# Editing a minibinder against a Desulfobulbales esterase-domain protein

The target is an SGNH hydrolase-type esterase domain-containing protein from Desulfobulbales.

Target sequence: MTQVLLLGDSLVASHNWQRRLNSCQVTNLGIPGVMTSDVYASLDQVKQDQPQADLIMLMVGTNDILTGNFEFIHTLRKICVKLCHNYPAAEILITSIFPIFLPHLPYNTISSLNCHIEALTMQTGCCFLDIHSRLVNSADPIFQEDGVHVTDETYEIWSRSLLEHIAFLIEDD

Starting binder: GREEEERLKRQASEIIDGFLERHLSEAQRAEIYRRIAEADLDFVGGLRLARKVAERFLSPEERREFDKDISAALSLVIDL

Modelled complex:
Amino acid sequence: MTQVLLLGDSLVASHNWQRRLNSCQVTNLGIPGVMTSDVYASLDQVKQDQPQADLIMLMVGTNDILTGNFEFIHTLRKICVKLCHNYPAAEILITSIFPIFLPHLPYNTISSLNCHIEALTMQTGCCFLDIHSRLVNSADPIFQEDGVHVTDETYEIWSRSLLEHIAFLIEDD
Amino acid sequence: GREEEERLKRQASEIIDGFLERHLSEAQRAEIYRRIAEADLDFVGGLRLARKVAERFLSPEERREFDKDISAALSLVIDL
Repeated sequence: MTQVLLLGDSLVASHNWQRRLNSCQVTNLGIPGVMTSDVYASLDQVKQDQPQADLIMLMVGTNDILTGNFEFIHTLRKICVKLCHNYPAAEILITSIFPIFLPHLPYNTISSLNCHIEALTMQTGCCFLDIHSRLVNSADPIFQEDGVHVTDETYEIWSRSLLEHIAFLIEDD
Repeated sequence: GREEEERLKRQASEIIDGFLERHLSEAQRAEIYRRIAEADLDFVGGLRLARKVAERFLSPEERREFDKDISAALSLVIDL
């Protein structure tokens, strides 16, 4: 059974991924409120607790951005390298930042960040999971009332994209 | 500094190249190096591509040994 490990903040934590990914063993390690640096600091403990993973999906950086910290990209690259070290055979998916509204910043701030995230993801041999592009092209509401947590429709787009990668992983074996 | 960084990268590369020389044919190694060169990857990305391409040529035991070597190589450069 494919072992799927999920890392991130409340966006990861707040969904029943196991129900949607019922052919996999899902371990959801999302923690509300964590910053990118918190995730990095946890990775050795994560490996100790979860020594096996076929696929790892990460979504982090939203809390960093909301506090005005854009240096998280450097730490995100360190996370990619550390995951490669701890799980050399795992498929590692780095999820794009969702199109949150940042009223005092240029309209392209999030898309520019996602270009940098894609670049560091590809440089480290990880996979970029571009949910942002799918969300901006959808007619459905992306966010709940708070503008940060996402709708069931957004989770459906995200879960389907993840299932597509899982299917490719199984087929390649 | 820069000299230490390059020394660590060479040491890490030697671990990986040694494994590939011990376990793969010249043609199999050439395919891996060709794919890495074409993909414009950094060092970490190159290691991951090598693992992905090499796995079809390796037994499950050899894959586990390669994974240990990859982790060892990455330990040398993880903070660079």

All structures and binding effects here are model predictions, and experiments might show otherwise.

## Around the target's His85 and Pro88

Q: Does binding survive Arg51→His/Ile78→Ser intact?

A: No, predicted binding weakens greatly, and no reliable pose emerges. In the starting design, binder Arg51 only grazes target Pro88 and Ala89, while Ile78 rests against target Lys82 and His85. Serine offers little of that nonpolar surface, but either edit could be responsible.

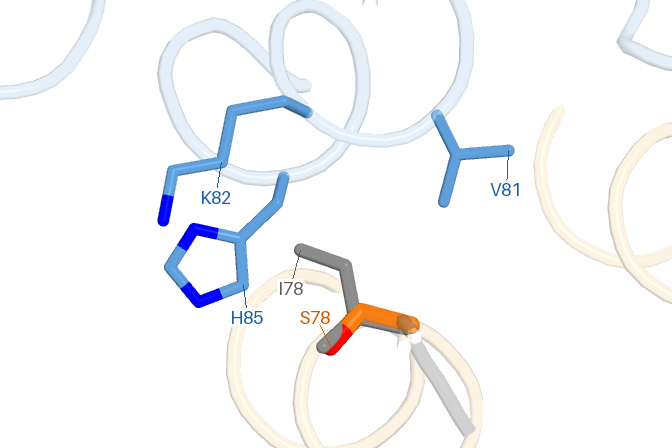
Ile78→Ser on the earlier pose near target Val81, Lys82 and His85, with the old side chain gray, the new orange and target residues blue. These views use one predicted model apiece and draw its polar contacts as dashes; the text counts only contacts that most of the models share.

Q: With Ala39→Arg/Ser71→Thr, is binding tightened or loosened?

A: Tightened, by the look of the prediction. Binder loop position 39 makes no steady target contact before or after. On helix 4, Thr71 keeps serine's hydrogen bonds to target His85 and adds packing against it, plausibly through its extra methyl. Elsewhere, binder Asp42 replaces Val44 against target Thr124, and binder Gly45 loses its backbone hydrogen bond to target Gln123. Neither edit can claim sole credit, and both carry forward in the incumbent, the best design so far.

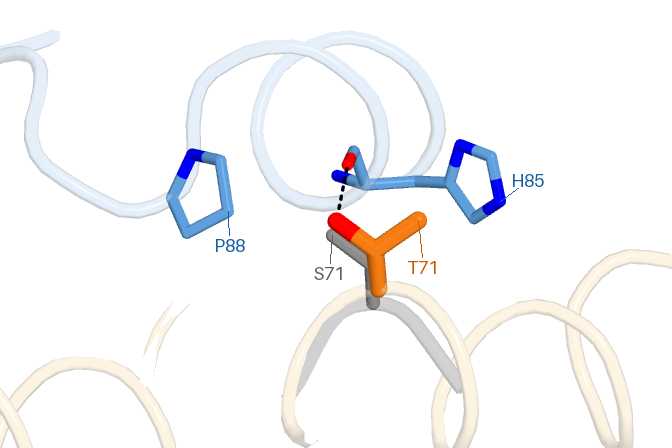
Ser71→Thr beside target His85 and Pro88.

Q: Could you tell me whether Arg51→Gln is likely to hurt the interaction?

A: Yes, it likely hurts badly, leaving no dependable pose. Binder Arg51, on helix 3, merely brushes target Pro88 and Ala89, so its contacts do not explain the loss. Its charge or reach may matter, since both glutamine and histidine are shorter and largely neutral.

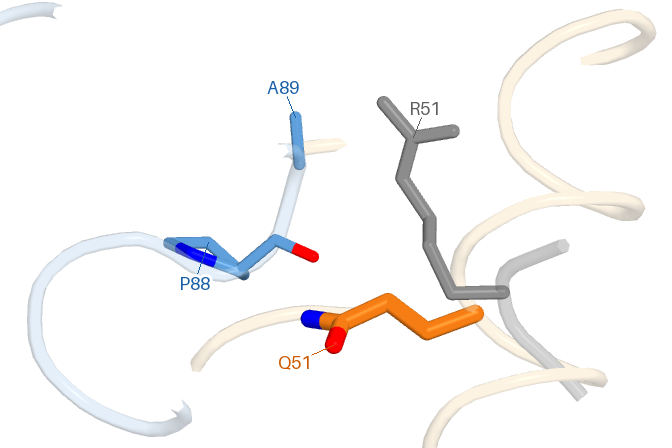
Arg51→Gln near target Pro88 and Ala89.

## The binder's central loop and helix 3

Q: Suppose Asp42→Gly is introduced. What happens to binding?

A: Predicted binding decreases sharply, with no credible pose. Binder Asp42 forms a salt bridge with target Arg77, lies against Gln123 and Thr124, and shares a backbone hydrogen bond with Gln123. Glycine removes the charge and side-chain packing, and may also loosen the loop.

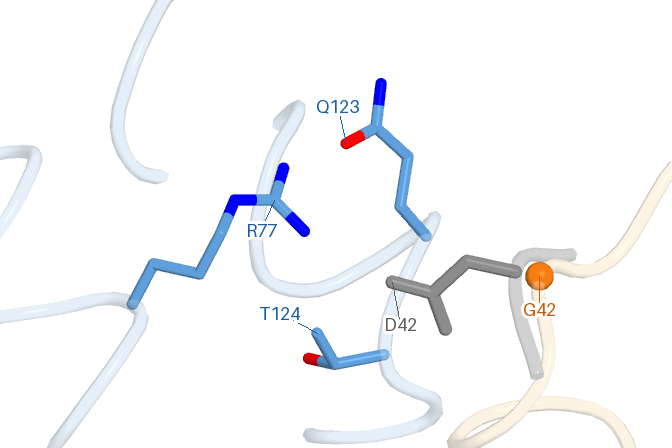
Asp42→Gly on the earlier pose, with target Arg77, Gln123 and Thr124.

Q: Is binding diminished in the Leu41→Phe/Arg48→Ile variant?

A: Yes, heavily diminished in the prediction, which finds no settled pose. Binder Leu41 only skims target Met122 and Gln123. Arg48 does much more, packing against target Cys84, Ile92 and Gly125 and hydrogen-bonding to the backbone of Ala90 and Gly125. Isoleucine's side chain cannot make those bonds, though this pair does not isolate its effect.

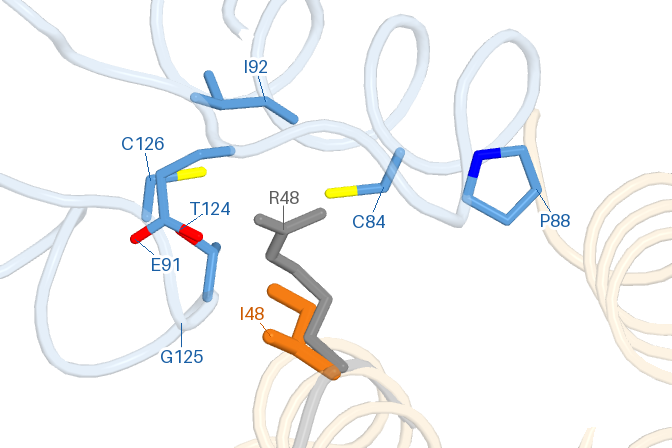
Arg48→Ile on the earlier pose, with target residues including Cys84, Ile92 and Gly125.

Q: Would the Arg48→Leu variant bind more tightly or more loosely than the incumbent?

A: Far more loosely, the model predicts, and it cannot place the binder with confidence. Leucine could offer nonpolar surface to target Cys84 and Ile92, but lacks arginine's reach and hydrogen-bond donors. Greasy packing alone seems insufficient here.

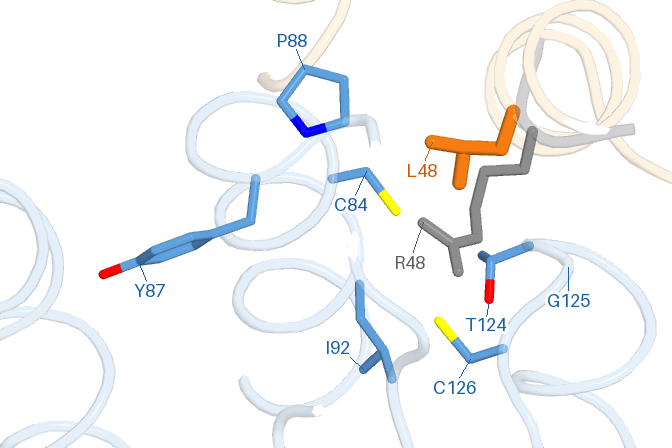
Arg48→Leu on the earlier pose, with target residues including Cys84, Ile92 and Gly125.

## Across helices 3 and 4 and their surroundings

Q: Does binding survive Arg48→Ile/Ser75→Gly intact?

A: No, it is predicted to weaken greatly, and the binder docks differently. Ile48 leaves arginine's site and meets target Cys115, Glu118 and Ala119. Binder position 75, which hydrogen-bonded to target His85 as serine, just grazes Gln123 as glycine. Losing two polar anchors may explain the move, and the new contacts do not compensate.

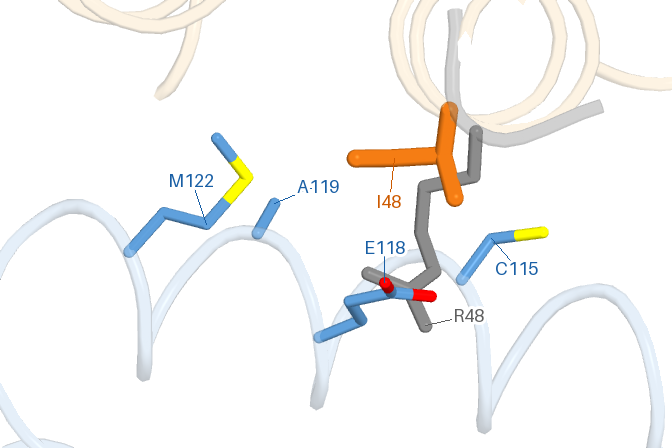
Arg48→Ile with the old binder laid onto the new pose, beside target Cys115, Glu118, Ala119 and Met122.

Q: With Leu41→Phe/Asp67→Ala, is binding tightened or loosened?

A: Much loosened, to judge by the prediction, with no trustworthy pose. Phenylalanine adds bulk to the binder's loop at the fringe of target Met122 and Gln123, while alanine trims a helix 4 side chain that rests on target Pro88. This variant cannot separate the two effects.

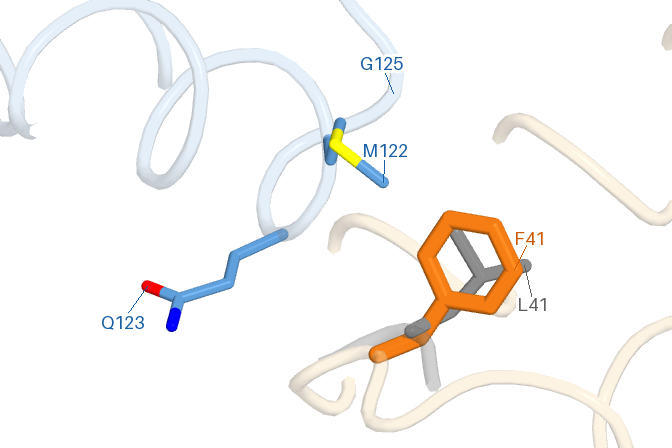
Leu41→Phe near target Met122, Gln123 and Gly125.

Q: Could you let me know whether Ile32→Val/Thr71→Ser is likely to hurt the interaction?

A: Yes, it likely does severe harm, and no firm pose remains. Binder Ile32, on helix 2, has no steady target contact, so any effect there is presumably indirect. Serine at 71 gives up the methyl beside target His85. Yet the starting design docks with Ser71, so that contact does not fully explain the result.

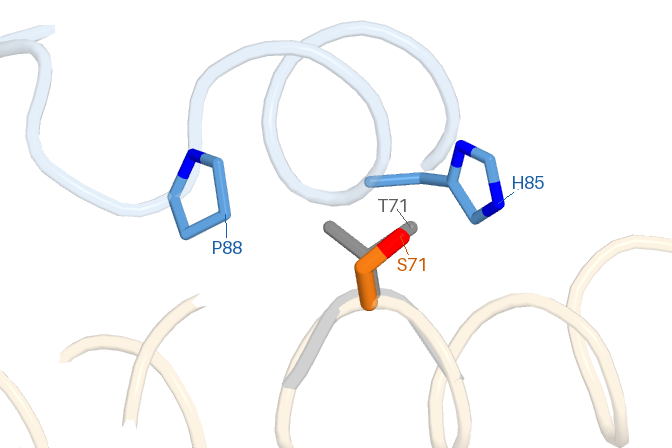
Thr71→Ser on the earlier pose, beside target His85 and Pro88.

Q: Suppose Asp67→Ala is introduced alone. What happens to binding?

A: Computed binding falls steeply, with no convincing pose. This edit is therefore damaging even without Phe41. Binder Asp67 packs against target Pro88, and alanine may be too short to do so, though the lost charge could also matter.

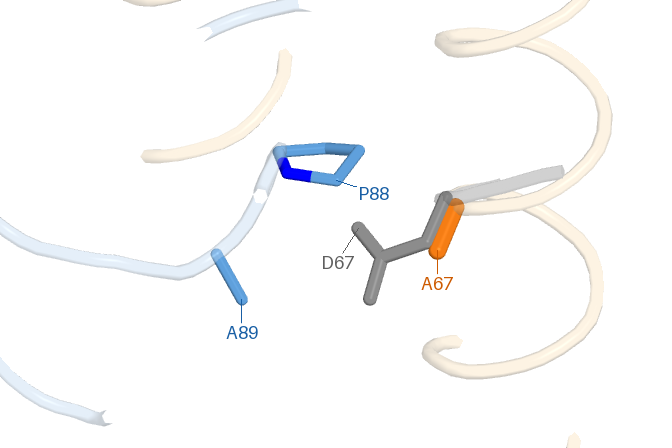
Asp67→Ala on the earlier pose, near target Pro88 and Ala89.

## The site between the target's Cys84 and Gly125

Q: Is binding diminished in the Arg48→Glu variant?

A: Yes, drastically, according to the model, which yields no reliable pose. Glutamate is polar, but its carboxylate cannot donate hydrogen bonds to the backbone carbonyls of target Ala90 and Gly125. Polarity alone appears no better a substitute than nonpolar bulk.

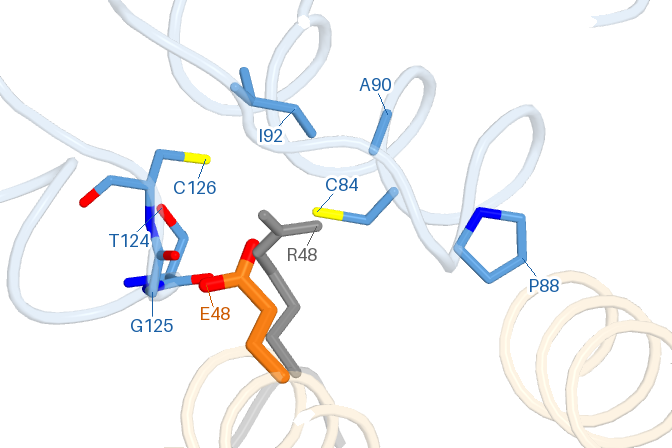
Arg48→Glu on the earlier pose, with target residues including Cys84, Ala90, Ile92 and Gly125.

Q: Would Arg48→Ile alone bind more tightly or more loosely than the incumbent?

A: Far more loosely in the prediction, without a well-defined pose. The edit thus needs neither Phe41 nor Gly75 to do harm. Like leucine and glutamate, isoleucine presumably fails to combine packing on target Cys84 and Ile92 with hydrogen bonds to the target's backbone.

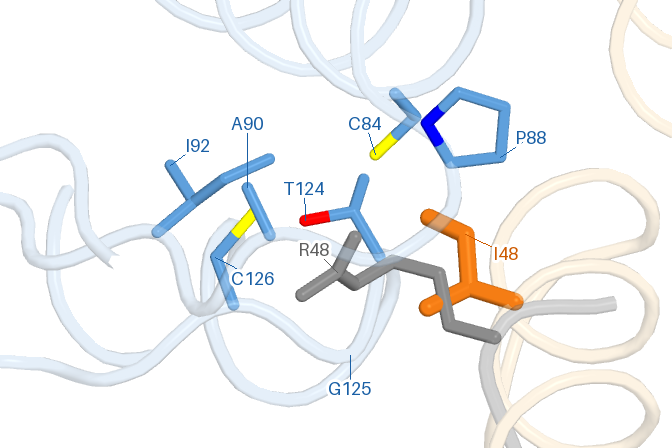
Arg48→Ile on the earlier pose, with target residues including Cys84, Ala90, Ile92 and Gly125.

## Facing the target's Cys84 to Ala89 stretch

Q: Does binding survive Ser75→Val intact?

A: No, modelled binding weakens enormously, and the pose becomes uncertain. Binder Ser75 hydrogen-bonds to target His85. Valine, like glycine earlier, has no hydroxyl, which suggests that this polar contact matters.

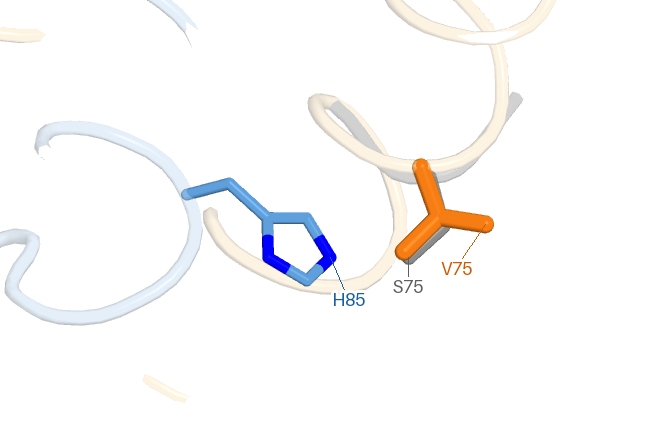
Ser75→Val on the earlier pose, beside target His85.

Q: With Leu74→Ile, is binding tightened or loosened?

A: Tightened, by the look of the model. Both side chains pack from the binder's helix 4 against target Cys84 and His85, so the contacts do not explain the gain. Isoleucine branches closer to the backbone and may fit more snugly. The edit carries forward into the new incumbent.

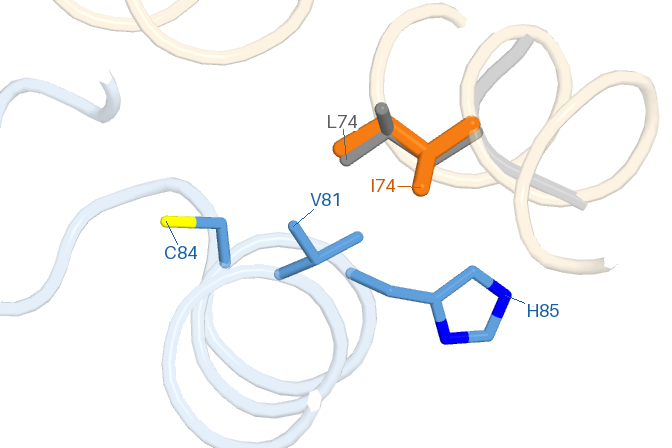
Leu74→Ile with target Val81, Cys84 and His85.

Q: Could you tell me whether Arg48→Ile/Arg51→Gln is likely to hurt the interaction?

A: Yes, it likely hurts greatly, leaving no credible pose. The binder gives up Arg48's side-chain hydrogen bonds to target Ala90 and Gly125, and the arginine that brushes Pro88 and Ala89. Each edit is damaging alone, and Ile74 does not rescue the pair.

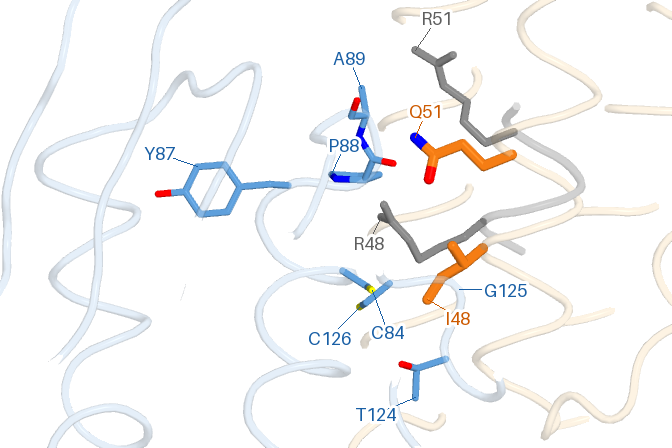
Arg48→Ile/Arg51→Gln on the earlier pose, with target residues including Cys84, Pro88, Ala89 and Gly125.

## What the target wants

The best design carries Ala39→Arg/Ser71→Thr/Leu74→Ile and is predicted to bind far better than the start, with a confidently modelled interface.

Final binder: GREEEERLKRQASEIIDGFLERHLSEAQRAEIYRRIAERDLDFVGGLRLARKVAERFLSPEERREFDKDITAAISLVIDL

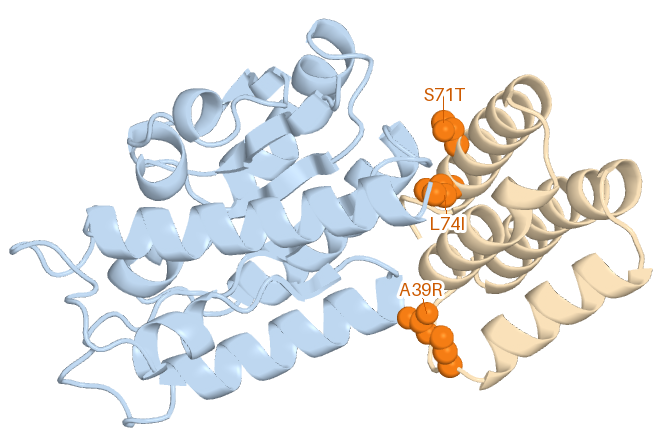
The final complex, with the target pale blue, the binder pale orange and side chains that differ from the start as orange spheres.

The predictions favor arginine at binder position 48, packing on target Cys84 and Ile92 while bonding to the backbone of Ala90 and Gly125. They also favor an acidic Asp42 opposite target Arg77, Asp67 against Pro88, and Arg51 despite its light contact.

Around target His85, they favor a small hydroxyl side chain at 75 and isoleucine over leucine at 74. Thr71 suits this patch too, although its benefit is never separated from Arg39's. Binder Val44, Ile70 and Ile78 supply further nonpolar packing, and Lys52 forms a salt bridge with target Glu91, but none is tested alone.

The predictions argue against nonpolar or acidic replacements at 48, glutamine at 51, removing the hydroxyl at 75, and trimming Asp42 or Asp67.